The target was a DUF371 domain-containing protein from Candidatus Bathyarchaeota archaeon.

Target sequence: MEIIEAHGHPNITALHRTTLEITKERKLTPRASCIVAVGATKGAADLSPSFRELVRMGGFITLRLKVGDMIFEVHGKGVRDLELSHPTDIVCRKSSYVCPRTLMIKADGAAYDVPRRMAQMLKDSAKTIRIELEAFL

Starting nanobody, numbered sequentially along the chain: EVKLVESGGGLVQPGGSLRLSCAASGSFSNLPLMGWYRQTPGKQRDLVADITINGSTDYGDSVKGRFTISRDNTKNTVYLQMNSLKPEDTAVYYCYGEDEYDIEYWGQGTQVTVSS

Folding the sequences together gives this model.
């Protein structure tokens, strides 16, 4: 299991219909509607070798977003072609598009699916966000 | 500024066919992802089909085997061939695209009506 700590930001909207993103970067423009957490402790390149192996073997992947008492989960698939090479970003995709940021494809949720009460809490830069990543065959 | 321009909608009898097309203008390069969503009144937009720049496709369960998505990267255009149309396929069909920065683009929508 990978554990990532991150923070909220006033410009988080969580309105992107097909992707959800976590980034180490601390600045956020309103155009980046997929970003739900900033200042993350890990990007795609920081994920452990054992986690990478499960993802590249086509494992089932869960991203769990925790803020306050609220939990949101996204489930998707790994594929052999995932590089997991981006230094700052991690992206869940409903589509099958693969790039260095992509953690999972065929995800069952995106930023738009985050409950609106949770999205409102994500606007608070003082809120700590815990992200848990799990992969299994 | 990227704009998505749709064409090909209309009225068709059950069992008939339509071909939708959508051209992306204002982009310097082909969009990594293009596709189609549809919406009936009071419901969310549902995936019909999408296709990546490399040709990988996904389809909604209700259209598999009947609809085919394709793209022409020389024209930055996506096509949806809709065969064996059913009354349940009646909806507004929206062209959809994402750029390399994950910015969403939506067309204006085109009505498809399947009725006797």
């Amino acid at each position: 299991m990978e554990i990532i700590e991150a923070h909220g930001h006033p410009n988080i909207t969580a309105l992107h219909r097909t992707t959800l993103e976590i980034t180490k970067e601390r600045k956020l423009t309103p155009r980046a509607s997929c970003i739900v957490a900033v200042g993350a402790t890990k990007g795609a390149a920081d994920l452990s070798p054992s986690f990478r192996e499960l993802v590249r073997m086509g494992g089932f992947i869960t991203l769990r977003l925790k803020v306050g008492d609220m939990i949101f989960e996204v489930h998707g698939k790994g594929v052999r072609d995932l590089e997991l090479s981006h230094p700052t970003d991690i992206v869940c995709r409903k589509s099958s598009y693969v790039c260095p940021r992509t953690l999972m494809i065929k995800a069952d949720g995106a930023a738009y699916d985050v409950p609106r009460r949770m999205a409102q809490m994500l606007k608070d830069s003082a809120k700590t966000i815990r992200i848990e990543l799990e992969a299994f065959l | 500024e990227v704009k998505l321009v749709e064409s090909g909608g209309g009225l068709v009898q059950p069992g008939g066919s339509l071909r939708l097309s959508c051209a992306a203008s204002g982009s310097f390069s082909n969009l990594p992802l293009m596709g189609w969503y549809r919406q009936t009144p009071g419901k969310q937009r549902d995936l019909v089909a999408d296709i990546t720049i490399n040709g990988s496709t996904d389809y909604g369960d209700s259209v598999k085997g009947r609809f085919t998505i394709s793209r022409d990267n020389t024209k930055n255009t996506v096509y949806l061939q809709m065969n064996s149309l059913k009354p349940e396929d009646t909806a507004v069909y929206y062209c959809y695209g994402e750029d390399e920065y994950d910015i969403e683009y939506w067309g204006q929508g085109t009505q498809v009506t399947v009725s006797s």

All structures and binding effects were predicted rather than measured, and may be mistaken.

The first step was L33F, in the binder's CDR1. Relative to the starting baseline, it was predicted to bind far worse. Leucine had rested against target S95, whereas the variant could not be placed reliably on the target. The larger ring may have been a poor fit in this version of the loop.

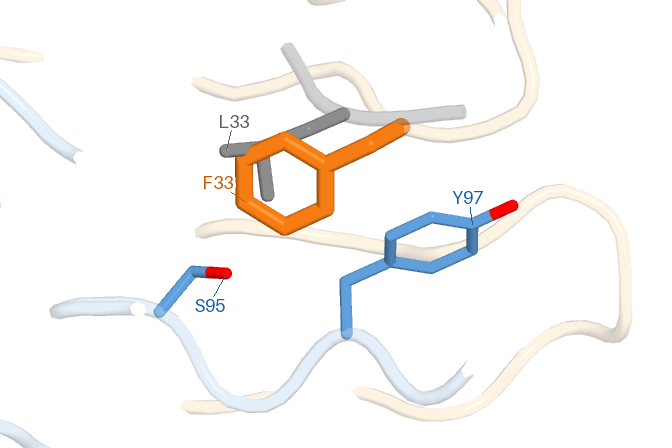
L33F near target S95 and Y97, with the old side chain in gray, the new one in orange and target residues in blue. These views use one predicted model apiece and draw its polar contacts as dashes; the text counts only contacts that most of the models share.

Step 2 tested the neighboring substitution P32L, which the predictions placed about level with the baseline. Leucine lay against target Y97, as proline had. Binder Y37 gained packing against target R17, and binder E98 against H16 and T18, while contacts with target S95, S96 and Y97 were lost elsewhere. These changes may have canceled, and the starting design remained the baseline.

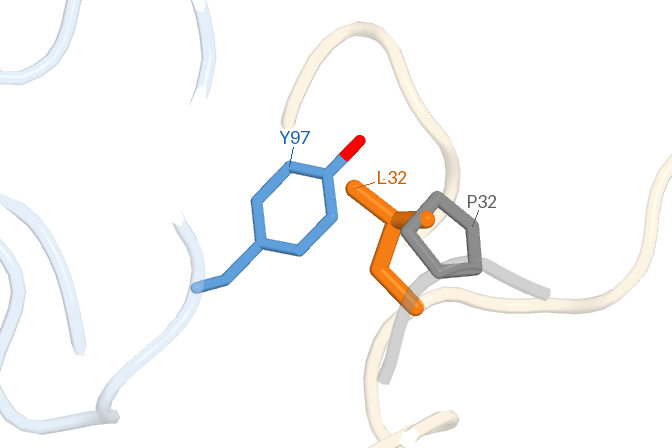
P32L beside target Y97.

Step 3 combined P32L and L33F with S56R in CDR2. Predicted binding strength was higher than for the baseline. The binder shifted on the target, with L32 against Y97 and F33 against both S95 and Y97, a suitable setting for nonpolar side chains. R56 formed no lasting contact, where serine had only grazed target S96.

Binder framework residues Y37, Q44 and R45 gained contacts with target S95, D113 and R17, respectively, while some CDR contacts disappeared, including the salt bridge from binder D102 to target R93. Neither CDR1 substitution had helped alone, so the benefit may have depended on the combination, with the share of S56R unknown. All three were carried forward.

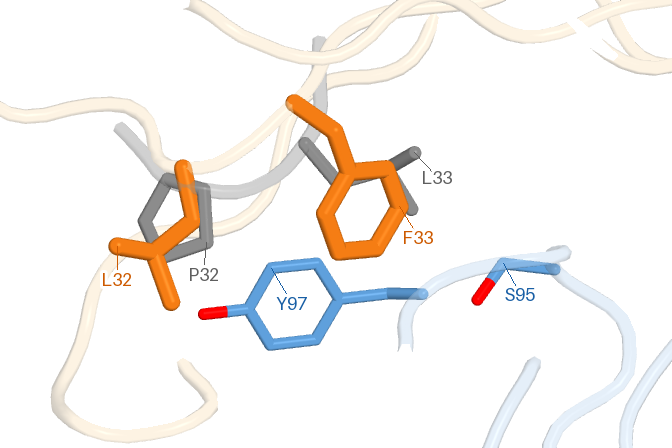
L33F and P32L with target S95 and Y97.

Step 4 introduced N54D in CDR2, together with E100K and Y101D in CDR3. With these, the modelled association improved. None of the three positions touched the target consistently before or after, so the contacts did not explain the gain. The three substitutions joined the baseline as a group.

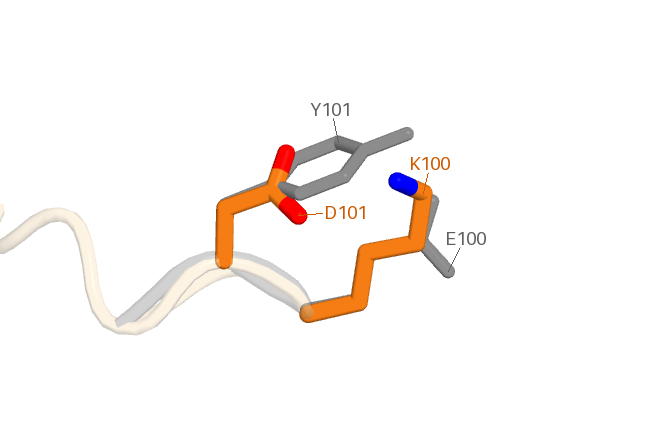
Y101D and E100K, with no target residue close enough to be drawn.

Step 5 made L32E, D50Y and D102Q, and predicted affinity fell sharply. No dependable binding orientation emerged. In the baseline, binder L32 had packed against target Y97, and D50 in CDR2 had hydrogen-bonded to the backbone and side chain of target S96. Binder D102 had formed a salt bridge with target R101 and a backbone hydrogen bond to H16, although it sat near the like-charged E21. Added charge at 32, bulk at 50 or lost charge at 102 could each have been responsible, and the set was discarded.

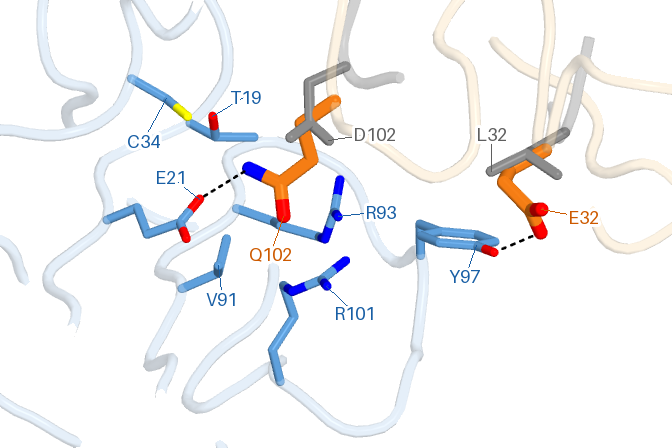
D102Q and L32E among target residues including E21, R93, Y97 and R101.

Step 6 tested Y59I in CDR2, which was predicted to bind worse than the baseline. Tyrosine had made a backbone hydrogen bond to target K106, a residue that isoleucine only brushed. The backbone hydrogen bond from binder R45 to target K94 also disappeared. The side chain may have helped to position this part of the binder, and tyrosine was retained.

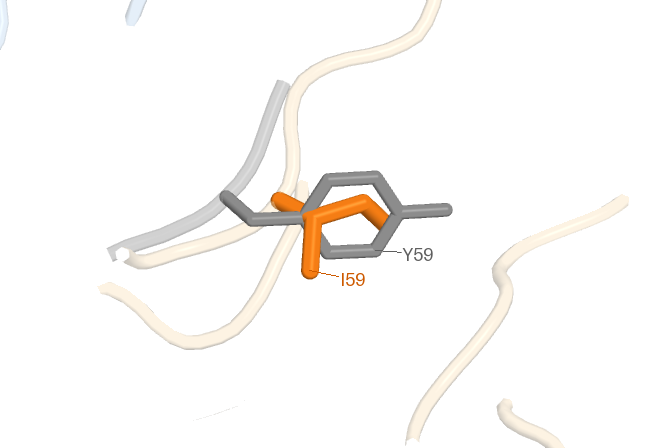
Y59I, with no target residue near enough to appear.

Step 7 made F33H, and the predictions placed it far below the baseline. Phenylalanine had packed against target S95 and Y97, but histidine left the binder without a credible docked position. A smaller, more polar ring probably served this patch poorly, so F33 stayed.

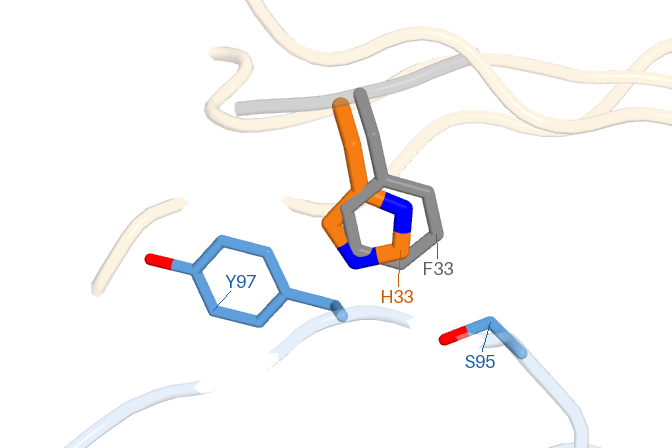
F33H alongside target S95 and Y97.

Step 8 combined F33Y with E98Q and E104D in CDR3. Computed binding strength was much lower than for the baseline, and the arrangement of the complex became uncertain. F33Y added a hydroxyl to the ring that had lain against target S95 and Y97. E98Q neutralized a side chain that had formed a salt bridge with target R93 and a hydrogen bond to T18. E104D shortened one that had packed against and hydrogen-bonded to target H16 and R17. Their effects could not be separated, and none was kept.

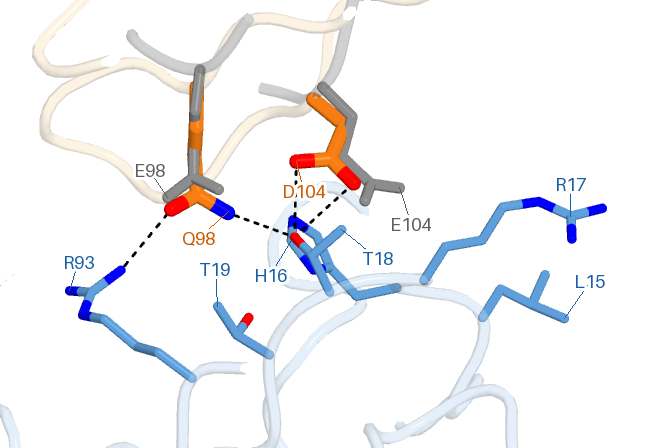
E104D and E98Q with target residues including H16, R17, T18 and R93.

Step 9 introduced Y59W, with which the modelled association deteriorated. Tryptophan preserved the backbone hydrogen bond to target K106, so the contacts offered no explanation. Taken with Y59I, this suggested that the shape or hydroxyl of tyrosine mattered beyond that bond. The baseline was unchanged.

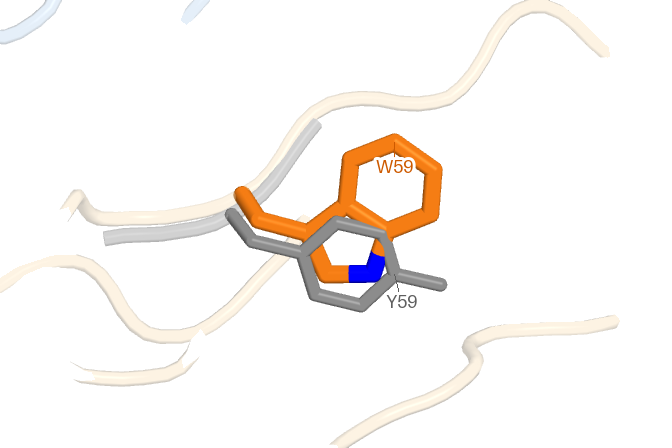
Y59W, with no target residue within drawing range.

Step 10 was the reversion F33L, for which predicted affinity dropped steeply. The packing of phenylalanine against target S95 and Y97 gave way to a complex with no reliable geometry. Leucine had sufficed in the starting design, but the shifted interface apparently relied on the broader ring, which was kept. The preferred residue thus seemed to depend on the rest of the binder.

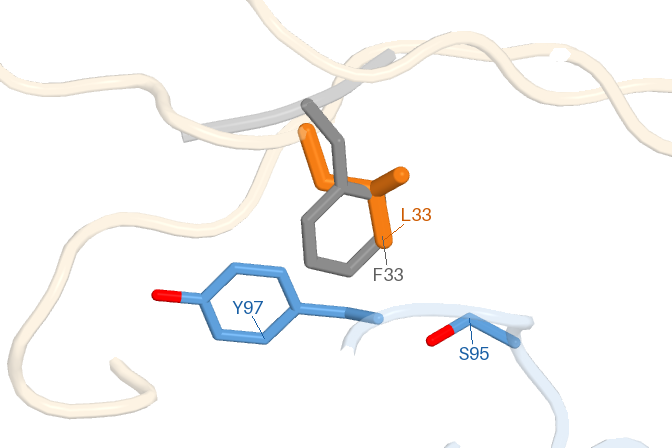
F33L next to target S95 and Y97.

Step 11 made L32W, R56F and Y96N, a variant expected to bind far worse than the baseline. It had no well-defined position on the target. Tryptophan added considerable bulk where leucine had met target Y97, and phenylalanine replaced an arginine that by then lightly touched target D81, S96 and V98. Asparagine removed a CDR3 tyrosine that had both packed against target T18 and hydrogen-bonded to it. Crowding or lost packing were plausible causes, and the set was dropped.

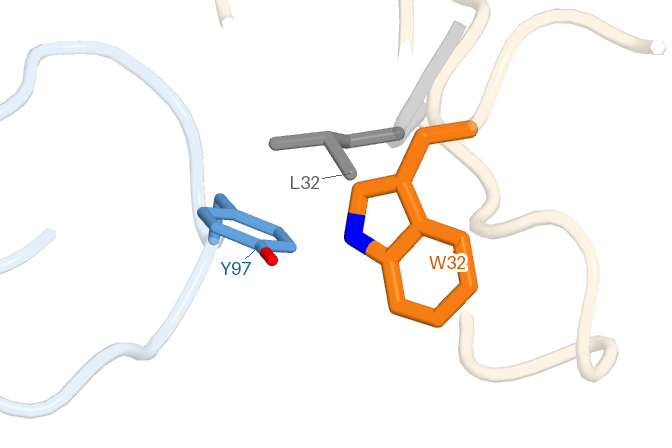
L32W near target Y97, with the variant superimposed on the earlier design's pose.

Step 12 combined L32K, Y59H and Y96F, and the predictions put it far below the baseline. K32 still packed against target Y97, but brought a positive charge close to target R93 and R101. H59 preserved the backbone hydrogen bond to target K106. F96 lay against target T18 but lacked the hydroxyl to bond with it, and binder E98 lost its hydrogen bond to T18 too. Repulsion and lost bonding may both have contributed, and none of the substitutions was adopted.

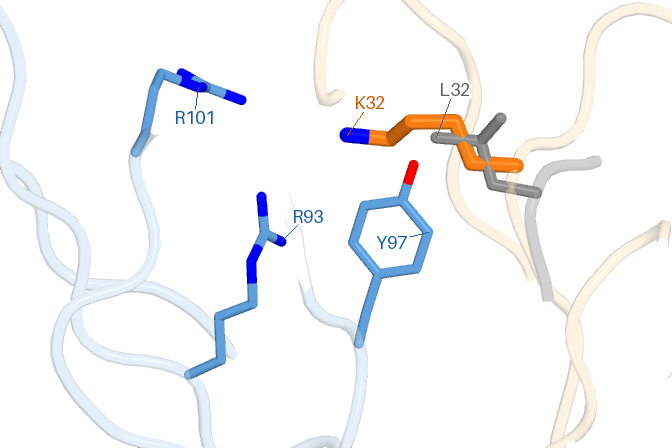
L32K with target R93, Y97 and R101.

Step 13 introduced L32F, Y96W and, in CDR2, D58N. Predicted binding strength was far lower than for the baseline, and no convincing complex was obtained. Larger aromatic groups replaced the binder residues that had met target Y97 and T18. Asparagine removed the charge of D58, which had packed against target S96 and K106 and formed a salt bridge with the latter. No single cause could be assigned, and the baseline stood.

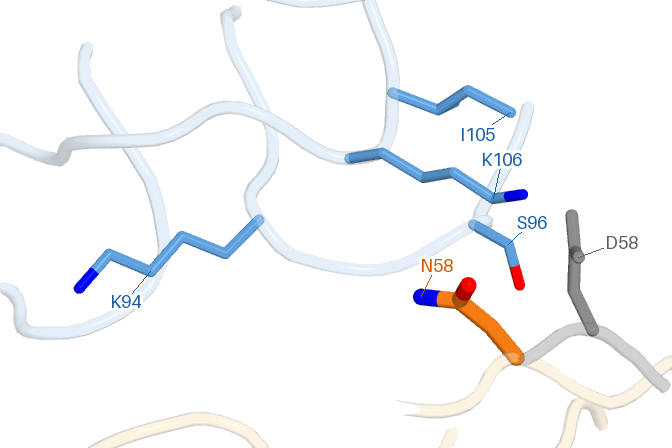
D58N with target K94, S96, I105 and K106.

Step 14 tested D58G alone, and the modelled association improved. Glycine gave up the packing and the salt bridge with target K106, keeping only a faint contact with S96. Binder E98 also lost its hydrogen bond to target T18. These losses did not explain the gain, although removing the aspartate might have eased crowding or the cost of stripping water from a charge. The salt bridge at this position appeared dispensable, and D58G entered the baseline.

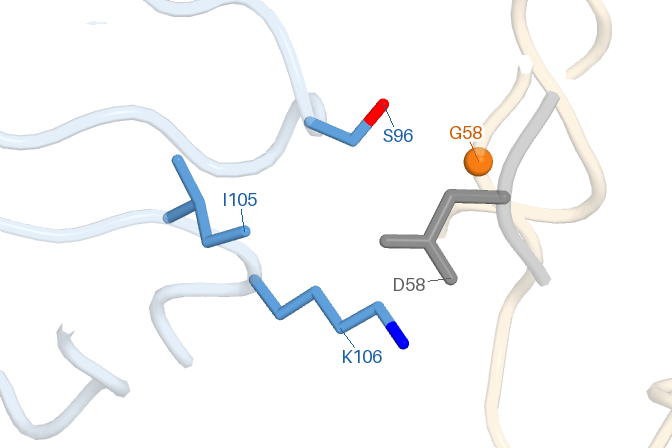
D58G with target S96, I105 and K106.

Step 15 made L32M, F33M and Y96Q, and predicted affinity fell relative to the baseline. Both methionines packed against target Y97, but position 33 no longer touched S95. Q96 kept the hydrogen bond to target T18 without the packing of the tyrosine ring. Binder E98 and E104 gained hydrogen bonds to T18, while binder D102 gained a salt bridge with target R93 and lost contact with C34. The added polar contacts apparently did not make up for the lost packing, and the set was rejected.

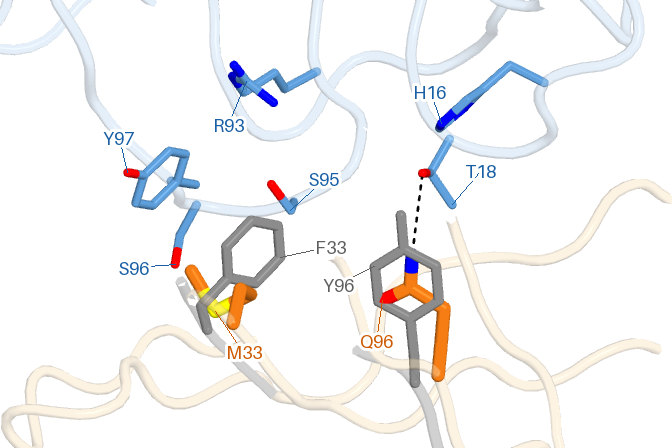
F33M and Y96Q with target residues including T18, S95 and Y97.

The best design was therefore that of step 14, carrying P32L, L33F, N54D, S56R, D58G, E100K and Y101D. It was predicted to bind far better than the starting nanobody, with a confidently modelled interface.

Final sequence: EVKLVESGGGLVQPGGSLRLSCAASGSFSNLLFMGWYRQTPGKQRDLVADITIDGRTGYGDSVKGRFTISRDNTKNTVYLQMNSLKPEDTAVYYCYGEDKDDIEYWGQGTQVTVSS

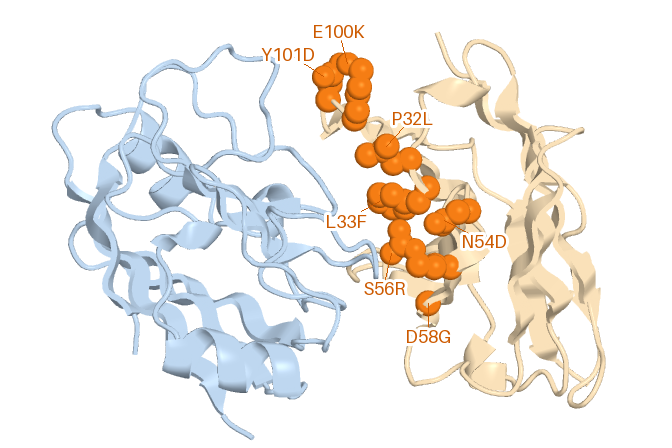
The final complex, with the target in pale blue, the binder in pale orange and side chains that differ from the start as orange spheres.

Overall, the predictions favored nonpolar packing against target S95 and Y97, supplied by binder L32 and F33 and supported by L47 and T52. Around target H16, R17 and T18, the best design combined aromatic packing from binder Y37, Y96 and W106 with hydrogen bonds from Y96 and E104. Its acidic E98, D102 and D61 paired with target R93, R101 and K106, while its D50 hydrogen-bonded to target S96, and its Q44 and R45 to K94. These described the modelled interface, since none of the supporting or polar residues was varied alone.

Single substitutions gave the clearest guidance, favoring phenylalanine over histidine or leucine at binder position 33 once the interface had shifted, tyrosine over isoleucine or tryptophan at 59, and glycine over aspartate at 58. Combined substitutions suggested, less firmly, avoiding charged or aromatic residues at 32, replacement of Y96, and neutralization or shortening of the acidic CDR3 side chains that met the target.